The target was a bacterial four helix bundle protein.

Target sequence: MANAKQIEFKKRLYRFVLRLIKFIENLKKTQTSRIISDQLLRSGTGILGTYIEGLSSSSKREYTNYFNYSLKSANESKAWVSILKDTGNGDRKEADWILKELEEYSKIFASSILTLKGKK

Starting antibody Fv, with heavy chain (HC) and light chain (LC) each numbered sequentially: VH: EVKLVESGGDLVKPGGSLKLSCAASGFTFSDYYMSWVRQTPDKRLEWVATITNTGVSTYYPDSVKGRFTISRDNAKNTLYLQMSSLKSEDTAMYYCARGKPPDYYYFLYWGQGTTVTVSS VL: DIELTQSPSSLTVTAGEKVTMSCKSSQSLLNQILQINDLTWYQQKPGQPPKLLIYWASIRESGVPDRFTGSGSGRDFTLTISSVQAEDLAVYYCQNDYSYPLTFGAGTKLELK

Computed backbone of the complex, before any changes:
């Protein structure tokens, strides 16, 4: 069984993805927001998807690869949310929260990757 | 130490209005969802409302939807419940509650409660 | 809406006895993606707000004695107290935190003979 902290983080990611989807659904319907939100939906859901796949890994190398994909997805998501925010699309307070949460995920995944590589 | 202190409970007539407050301290209020839960005289617990940490989204059961409005002032660390069109079945002890994780609904912290009585 | 049915409504026991109480949900509380059950147990003593005991059906909150055990999955959940002590006399509530609206069971009152 995964430890309580691992389960807590998985649920945190799950709840984050649900909240991100609501943010996307509340965007003004413009060509720009549709195109950018399509990318954000893919990258944002990808954080959770690749994290869950990584939990099934049977080797340290496999874990590291999946966590690296989750890290990349989090960083990509930050770029898309930043663009939406800077173009005045979406609730600003919600965008700020999403960006803060994504930065936390980037730190968690980067730290986990360093630990798996023996550098931490 | 986390503290939640409710106030504003009173005796009101049916159809009346009342605004409850909850003063929060000991944690970063703007990081957490906040909820109101009430306990009726027969000791049943009922969830009344939840608001996200940014205030962007609010949630209610059908029994109070349209009559109650949850709100928050993150600068004052205060949660509110505006109640209108009060009915005798709204008579209860009203608790301010916070979940263990920021966006979860298993309530670790509860205030002492404030009593609302709706009676002619 | 998810309805929670607690049974029995009250229990009278002798100190030291094992107590088991039930919470049955009208719908499964198992999150298929997370593989956790969103069922919470609270203890409430007279004059106090509810106190969190168990979350995710089986995880004890910090400071809760290990004589309290939550178990079950899907629709059927159990709270067990392995050896009841005087301070355990309370009303016990289960709660759905799977989906809105959040709902509570009616409670099981535990009394000493």
């Amino acid at each position: 069984m995964a430890n309580a902290k691992q389960i807590e983080f998985k649920k945190r990611l799950y709840r984050f993805v649900l909240r991100l989807i609501k943010f996307i659904e509340n965007l003004k319907k413009t060509q720009t927001s549709r195109i950018i939100s399509d990318q954000l939906l893919r990258s944002g859901t990808g954080i959770l998807g690749t994290y869950i796949e990584g939990l099934s890994s049977s080797s340290k190398r496999e874990y590291t690869n999946y966590f690296n994909y989750s890290l990349k997805s989090a960083n990509e998501s930050k770029a898309w949310v930043s663009i939406l925010k800077d173009t005045g699309n979406g609730d600003r307070k919600e965008a700020d929260w999403i960006l803060k949460e994504l930065e936390e995920y980037s730190k968690i995944f980067a730290s986990s990757i360093l630990t798996l590589k023996g550098k931490k | 130490e986390v503290k939640l202190v409710e106030s504003g409970g009173d005796l009101v007539k049916p159809g009346g209005s009342l605004k409850l407050s909850c003063a929060a301290s000991g944690f970063t209020f703007s990081d957490y969802y906040m909820s109101w839960v009430r306990q009726t005289p027969d000791k049943r617990l009922e969830w009344v409302a939840t608001i996200t940490n940014t205030g962007v989204s609010t949630y209610y059961p059908d029994s109070v939807k349209g009559r109650f409005t949850i709100s928050r002032d993150n600068a004052k660390n205060t949660l509110y419940l505006q109640m209108s069109s009060l009915k005798s079945e709204d008579t209860a002890m009203y608790y301010c509650a916070r979940g263990k994780p920021p966006d979860y609904y298993y309530f670790l912290y509860w205030g002492q409660g404030t009593t609302v009585t709706v009676s002619s | 809406d998810i309805e929670l049915t607690q049974s029995p409504s009250s229990l009278t026991v002798t100190a030291g006895e094992k107590v088991t109480m039930s919470c049955k949900s009208s719908q499964s509380l198992l999150n298929q993606i997370l593989q956790i059950n969103d069922l919470t147990w609270y203890q409430q003593k007279p004059g106090q707000p509810p106190k969190l005991l168990i979350y995710w059906a089986s995880i004890r909150e910090s400071g809760v004695p290990d004589r309290f055990t939550g178990s079950g999955s899907g629709r059927d959940f159990t709270l067990t107290i392995s050896s009841v002590q005087a301070e355990d006399l309370a009303v016990y509530y289960c709660q759905n935190d799977y989906s809105y609206p959040l709902t509570f069971g009616a409670g099981t009152k535990l009394e000493l003979k």

All structures and binding outcomes here were predicted by computation, and none was measured.

## Mutant 1

HC Y104F + LC L34K had a strongly negative predicted effect relative to the starting design. HC Y104 had rested against target K11 and R15, and LC L34 against target K10, K11 and Y14. The mutant could not be placed reliably. A lysine beside two target lysines plausibly caused repulsion, though the mutations were not tested separately.

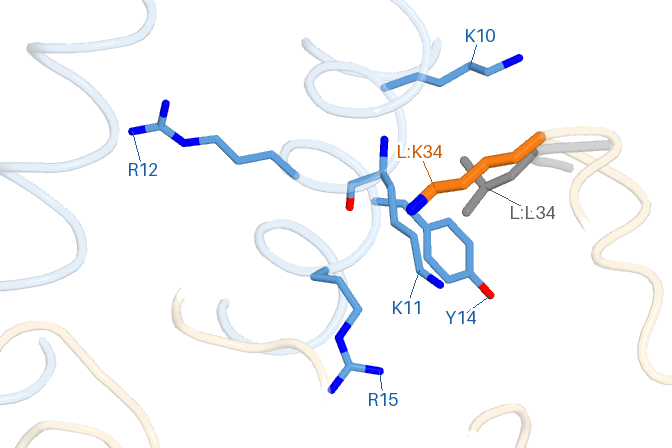
LC L34K laid onto the earlier pose near target K10, K11 and Y14, with the old side chain gray, the new one orange and target residues blue. These views use one predicted model apiece and draw its polar contacts as dashes; a bond that most other predictions lack is treated as absent in the text.

## Mutant 2

Predicted affinity decreased with HC N53L + HC Y105D. HC N53 had hydrogen-bonded to target R19, while HC Y105 had lain against target R15 and hydrogen-bonded to it. No dependable pose emerged. Leucine's side chain cannot hydrogen-bond and aspartate lacks tyrosine's broad ring, so either change could have been responsible.

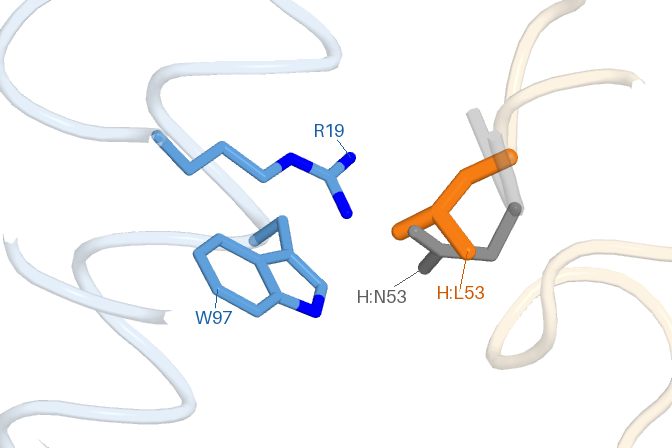
HC N53L beside target R19 and W97.

## Mutant 3

HC Y104S left predicted affinity about the same and was not kept. This CDR-H3 tyrosine had contacted target K11 and R15, whereas serine only grazed R15. Elsewhere, LC I36 picked up target I7. The ring at HC 104 therefore appeared dispensable.

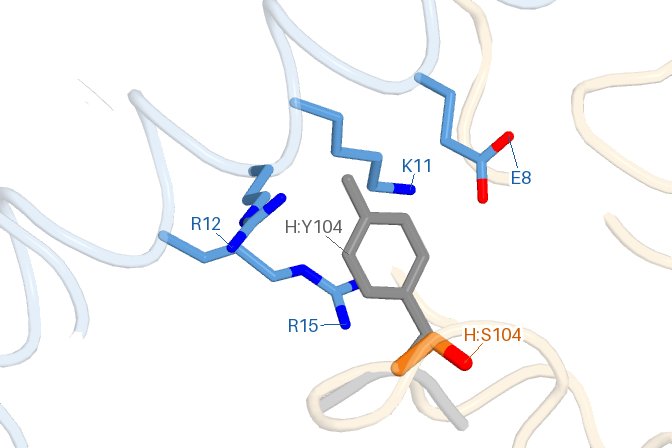
HC Y104S with target E8, K11, R12 and R15.

## Mutant 4

The predicted effect of LC I33L + LC I36L was neutral, so the starting sequence remained the working design. In CDR-L1, LC L33 kept target Y14 and added I52, while LC L36 kept target K11 and added I7. HC Y59 also gained a hydrogen bond to target K22, and LC N31 met target Y14. These extra contacts brought no evident benefit.

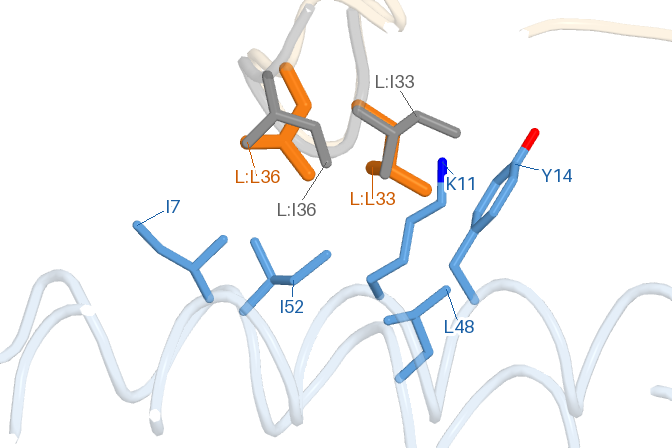
LC I33L + LC I36L among target I7, K11, Y14 and I52.

## Mutant 5

HC T54W + LC L34I was predicted to boost binding and became the working design. In CDR-H2, tryptophan stayed against target K93 but gave up threonine's hydrogen bonds to target R19 and E94. LC I34 preserved leucine's contacts with target K10, K11 and Y14, including the backbone hydrogen bond to K10.

In CDR-H3, HC P102 gained target K11 and R12, and HC D103 replaced HC Y104 against target K11. A better-seated loop may have outweighed the lost hydrogen bonds, but neither mutation could be credited alone.

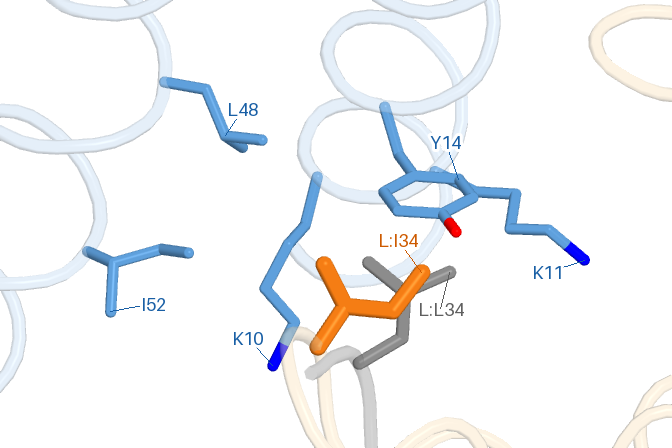
LC L34I next to target K10, K11 and Y14.

## Mutant 6

With LC I33W + LC W56Y, predicted affinity was essentially unchanged, and neither mutation was retained. LC W33 reached beyond target Y14 to L48 and I52, while LC Y56 in CDR-L2 kept target I7 and K11 but lost E8. Other LC residues gained contacts with target A4, K10 and L48, and HC D103 lost its packing against target K11. The gains and losses may have cancelled.

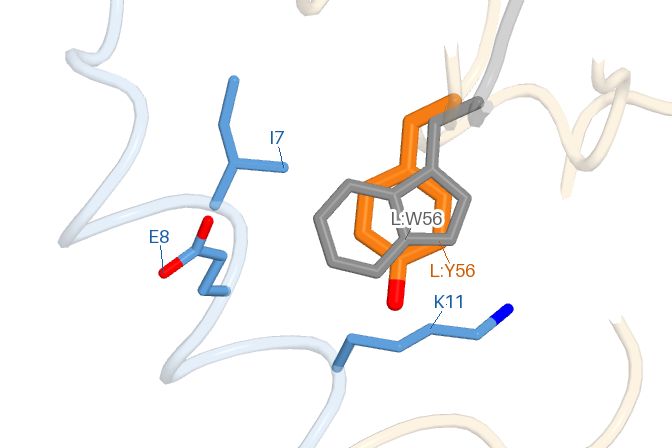
LC W56Y facing target I7, E8 and K11.

## Mutant 7

LC I34L + LC Y55H was expected to be a much weaker binder than the working design. LC I34 had sat against target K10, K11 and Y14, whereas the framework residue LC Y55 had made no consistent target contact. The mutant's binding position was uncertain. Because leucine had made the same contacts in the starting design, histidine may have disturbed support for the loops, although the contacts did not establish this.

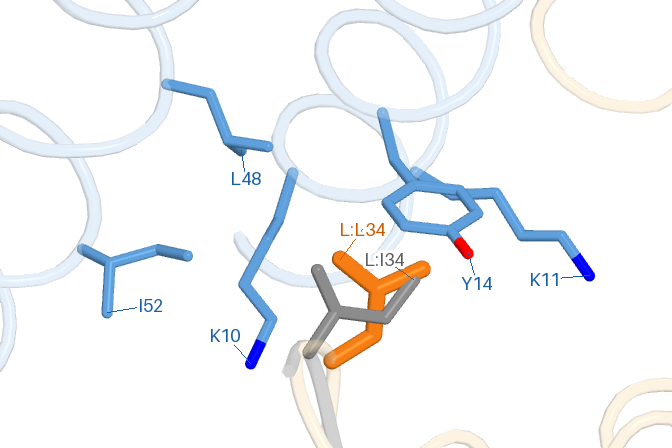
LC I34L alongside target K10, K11 and Y14.

## Mutant 8

HC D103A + LC N31G was predicted to diminish binding sharply. In the working design, HC D103 formed salt bridges with target K11 and R15, and LC N31 touched and hydrogen-bonded to target Y14. No convincing complex was obtained. Alanine removed a charge suited to this basic patch, and glycine may have loosened CDR-L1, so both could have contributed.

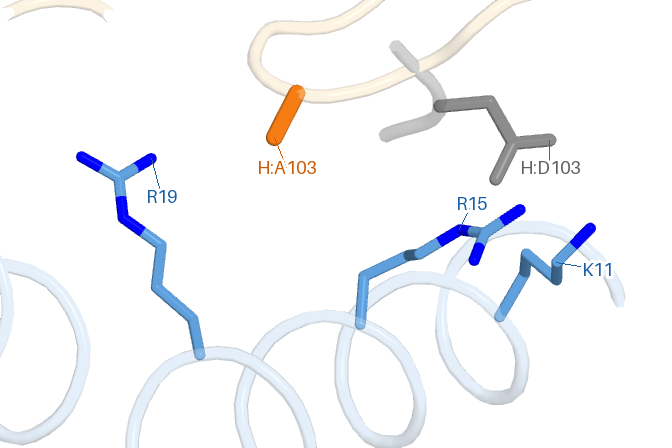
HC D103A laid onto the earlier pose near target K11, R15 and R19.

## Mutant 9

On its own, LC I36L greatly decreased predicted affinity. Isoleucine had nestled against target I7 and K11, and the leucine version gave no trustworthy pose. The same mutation had been tolerated alongside LC I33L in mutant 4, before HC T54W + LC L34I was adopted. Its effect thus seemed to depend on the surrounding sequence, in a way the contacts did not explain.

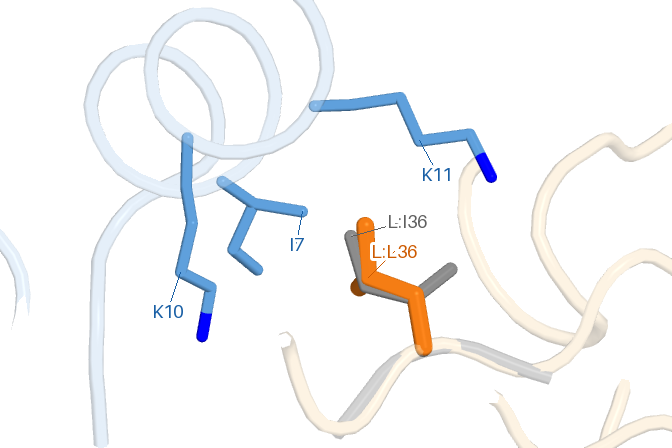
LC I36L near target I7, K10 and K11.

## Mutant 10

Predicted affinity increased with LC N31I, which joined the working design. Isoleucine gave up asparagine's hydrogen bond to target Y14 but stayed against that residue. LC D38 also gained a salt bridge to target R15. A nonpolar side chain probably suited the tyrosine ring better, and the new charge pair may have helped.

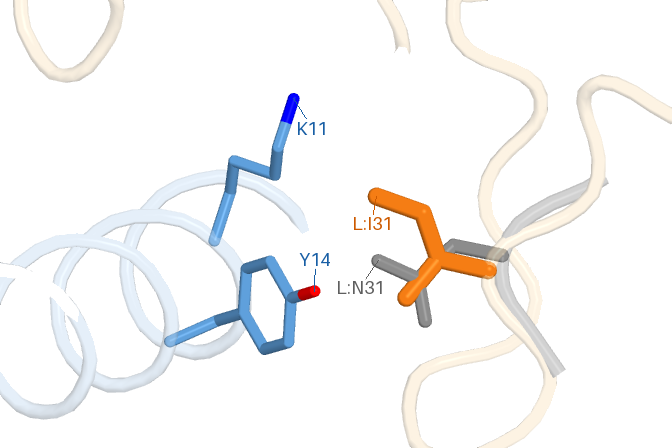
LC N31I beside target K11 and Y14.

## Mutant 11

The predicted effect of HC P102E + LC I34M was strongly negative. HC P102 had leaned on target K11 and R12, and LC I34 on target K10, K11 and Y14. The mutant had no well-defined placement, despite offering an acid to basic neighbours. Replacing rigid proline and branched isoleucine with flexible residues may have spoiled the fit at either site.

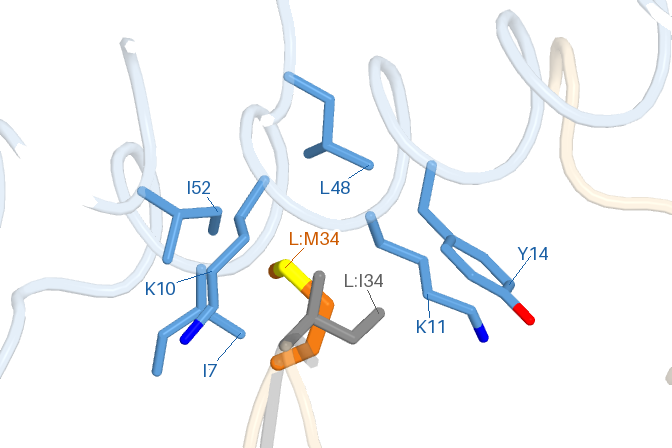
LC I34M laid onto the earlier pose among target K10, K11 and Y14.

## Mutant 12

LC I31W + LC I36Q was expected to make a far weaker binder. LC I31 had contacted target Y14, and LC I36 had contacted target I7 and K11. Without a reliable pose, the cause remained open: tryptophan may have been too bulky, or glutamine too polar.

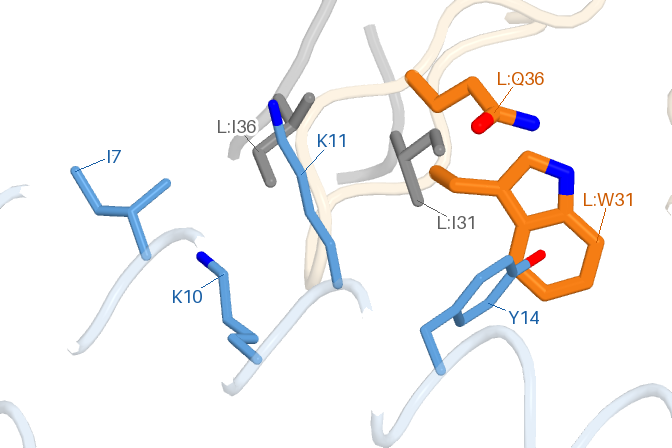
LC I31W + LC I36Q with target I7, K10, K11 and Y14.

## Mutant 13

HC Y33W + HC N53D had a positive predicted effect, and both mutations entered the working design. In CDR-H1, tyrosine had only brushed target R19, whereas tryptophan lay against it. HC D53 turned a hydrogen bond to the same arginine into a salt bridge, and HC V56 gained contact with target E94. Together, the ring and the charge apparently outweighed any repulsion between HC D53 and nearby target E94.

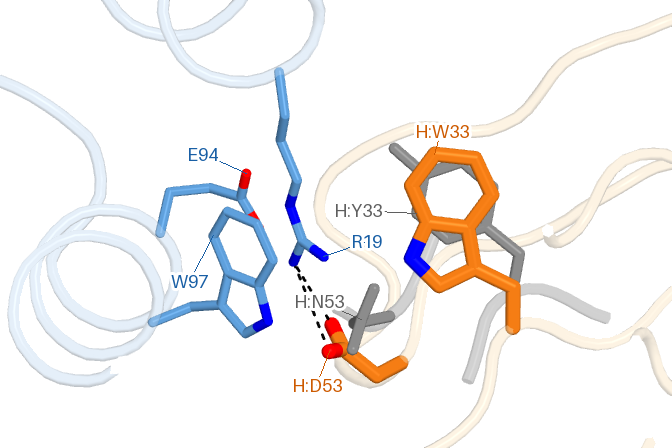
HC Y33W + HC N53D around target R19, E94 and W97.

## Mutant 14

HC S57W was predicted to boost binding and was carried forward. The small CDR-H2 serine had scarcely reached target K22. Tryptophan spanned target K22, N26 and E94 and hydrogen-bonded to E94, while HC P102 added target E8. The large ring probably covered surface that serine had left unused.

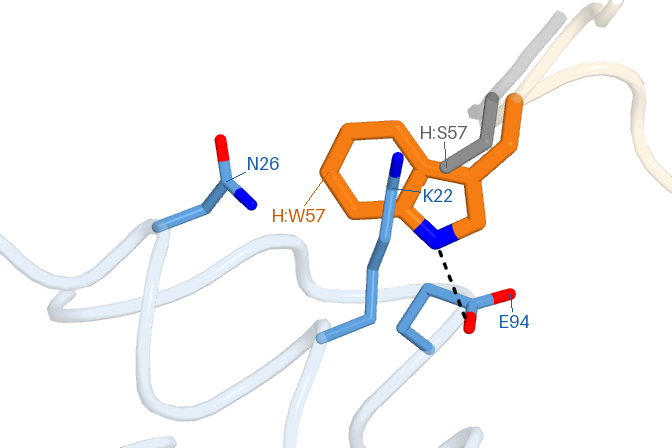
HC S57W with target K22, N26 and E94.

## The resulting design

Mutant 14 was the best design overall and was expected to be a far stronger binder than the start. It carried HC Y33W + N53D + T54W + S57W and LC N31I + L34I, and its interface was modelled with confidence.

Final sequence: VH: EVKLVESGGDLVKPGGSLKLSCAASGFTFSDYWMSWVRQTPDKRLEWVATITDWGVWTYYPDSVKGRFTISRDNAKNTLYLQMSSLKSEDTAMYYCARGKPPDYYYFLYWGQGTTVTVSS VL: DIELTQSPSSLTVTAGEKVTMSCKSSQSLLIQIIQINDLTWYQQKPGQPPKLLIYWASIRESGVPDRFTGSGSGRDFTLTISSVQAEDLAVYYCQNDYSYPLTFGAGTKLELK

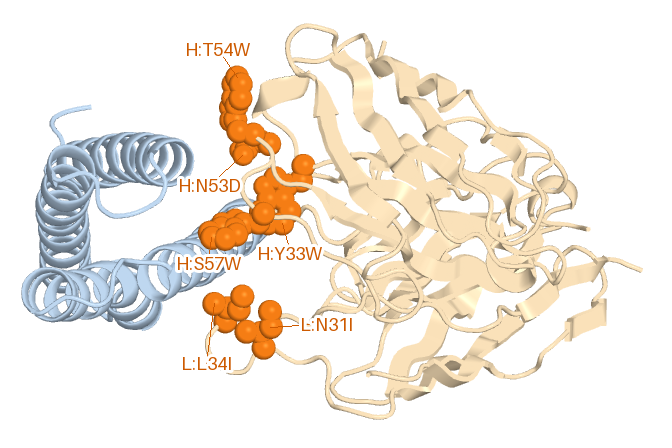
The whole final complex, with the target pale blue, the binder pale orange and side chains that differ from the start as orange spheres.

## What the predictions favored

The predictions favored acidic side chains facing the target's basic helical surface: HC D103 and LC D38 at target K11 and R15, and HC D53 at target R19. Aromatic rings accompanied them, with HC Y105 on target R15, HC W33 on target R19, HC W54 on target K93, and LC W56 on target I7, E8 and K11. The clearest case for a large ring was HC W57, across target K22, N26 and E94.

Around target I7, K10, K11 and Y14, the preference was for branched nonpolar residues, with isoleucine at LC 31, 34 and 36. LC 33 and HC 104 were more permissive.

LC I36L alone was disfavored. The other warnings came from paired mutations and were less certain. They argued against lysine or methionine at LC 34, glycine or tryptophan at LC 31, glutamine at LC 36, histidine at LC 55, leucine at HC 53, and giving up HC P102, D103 or Y105.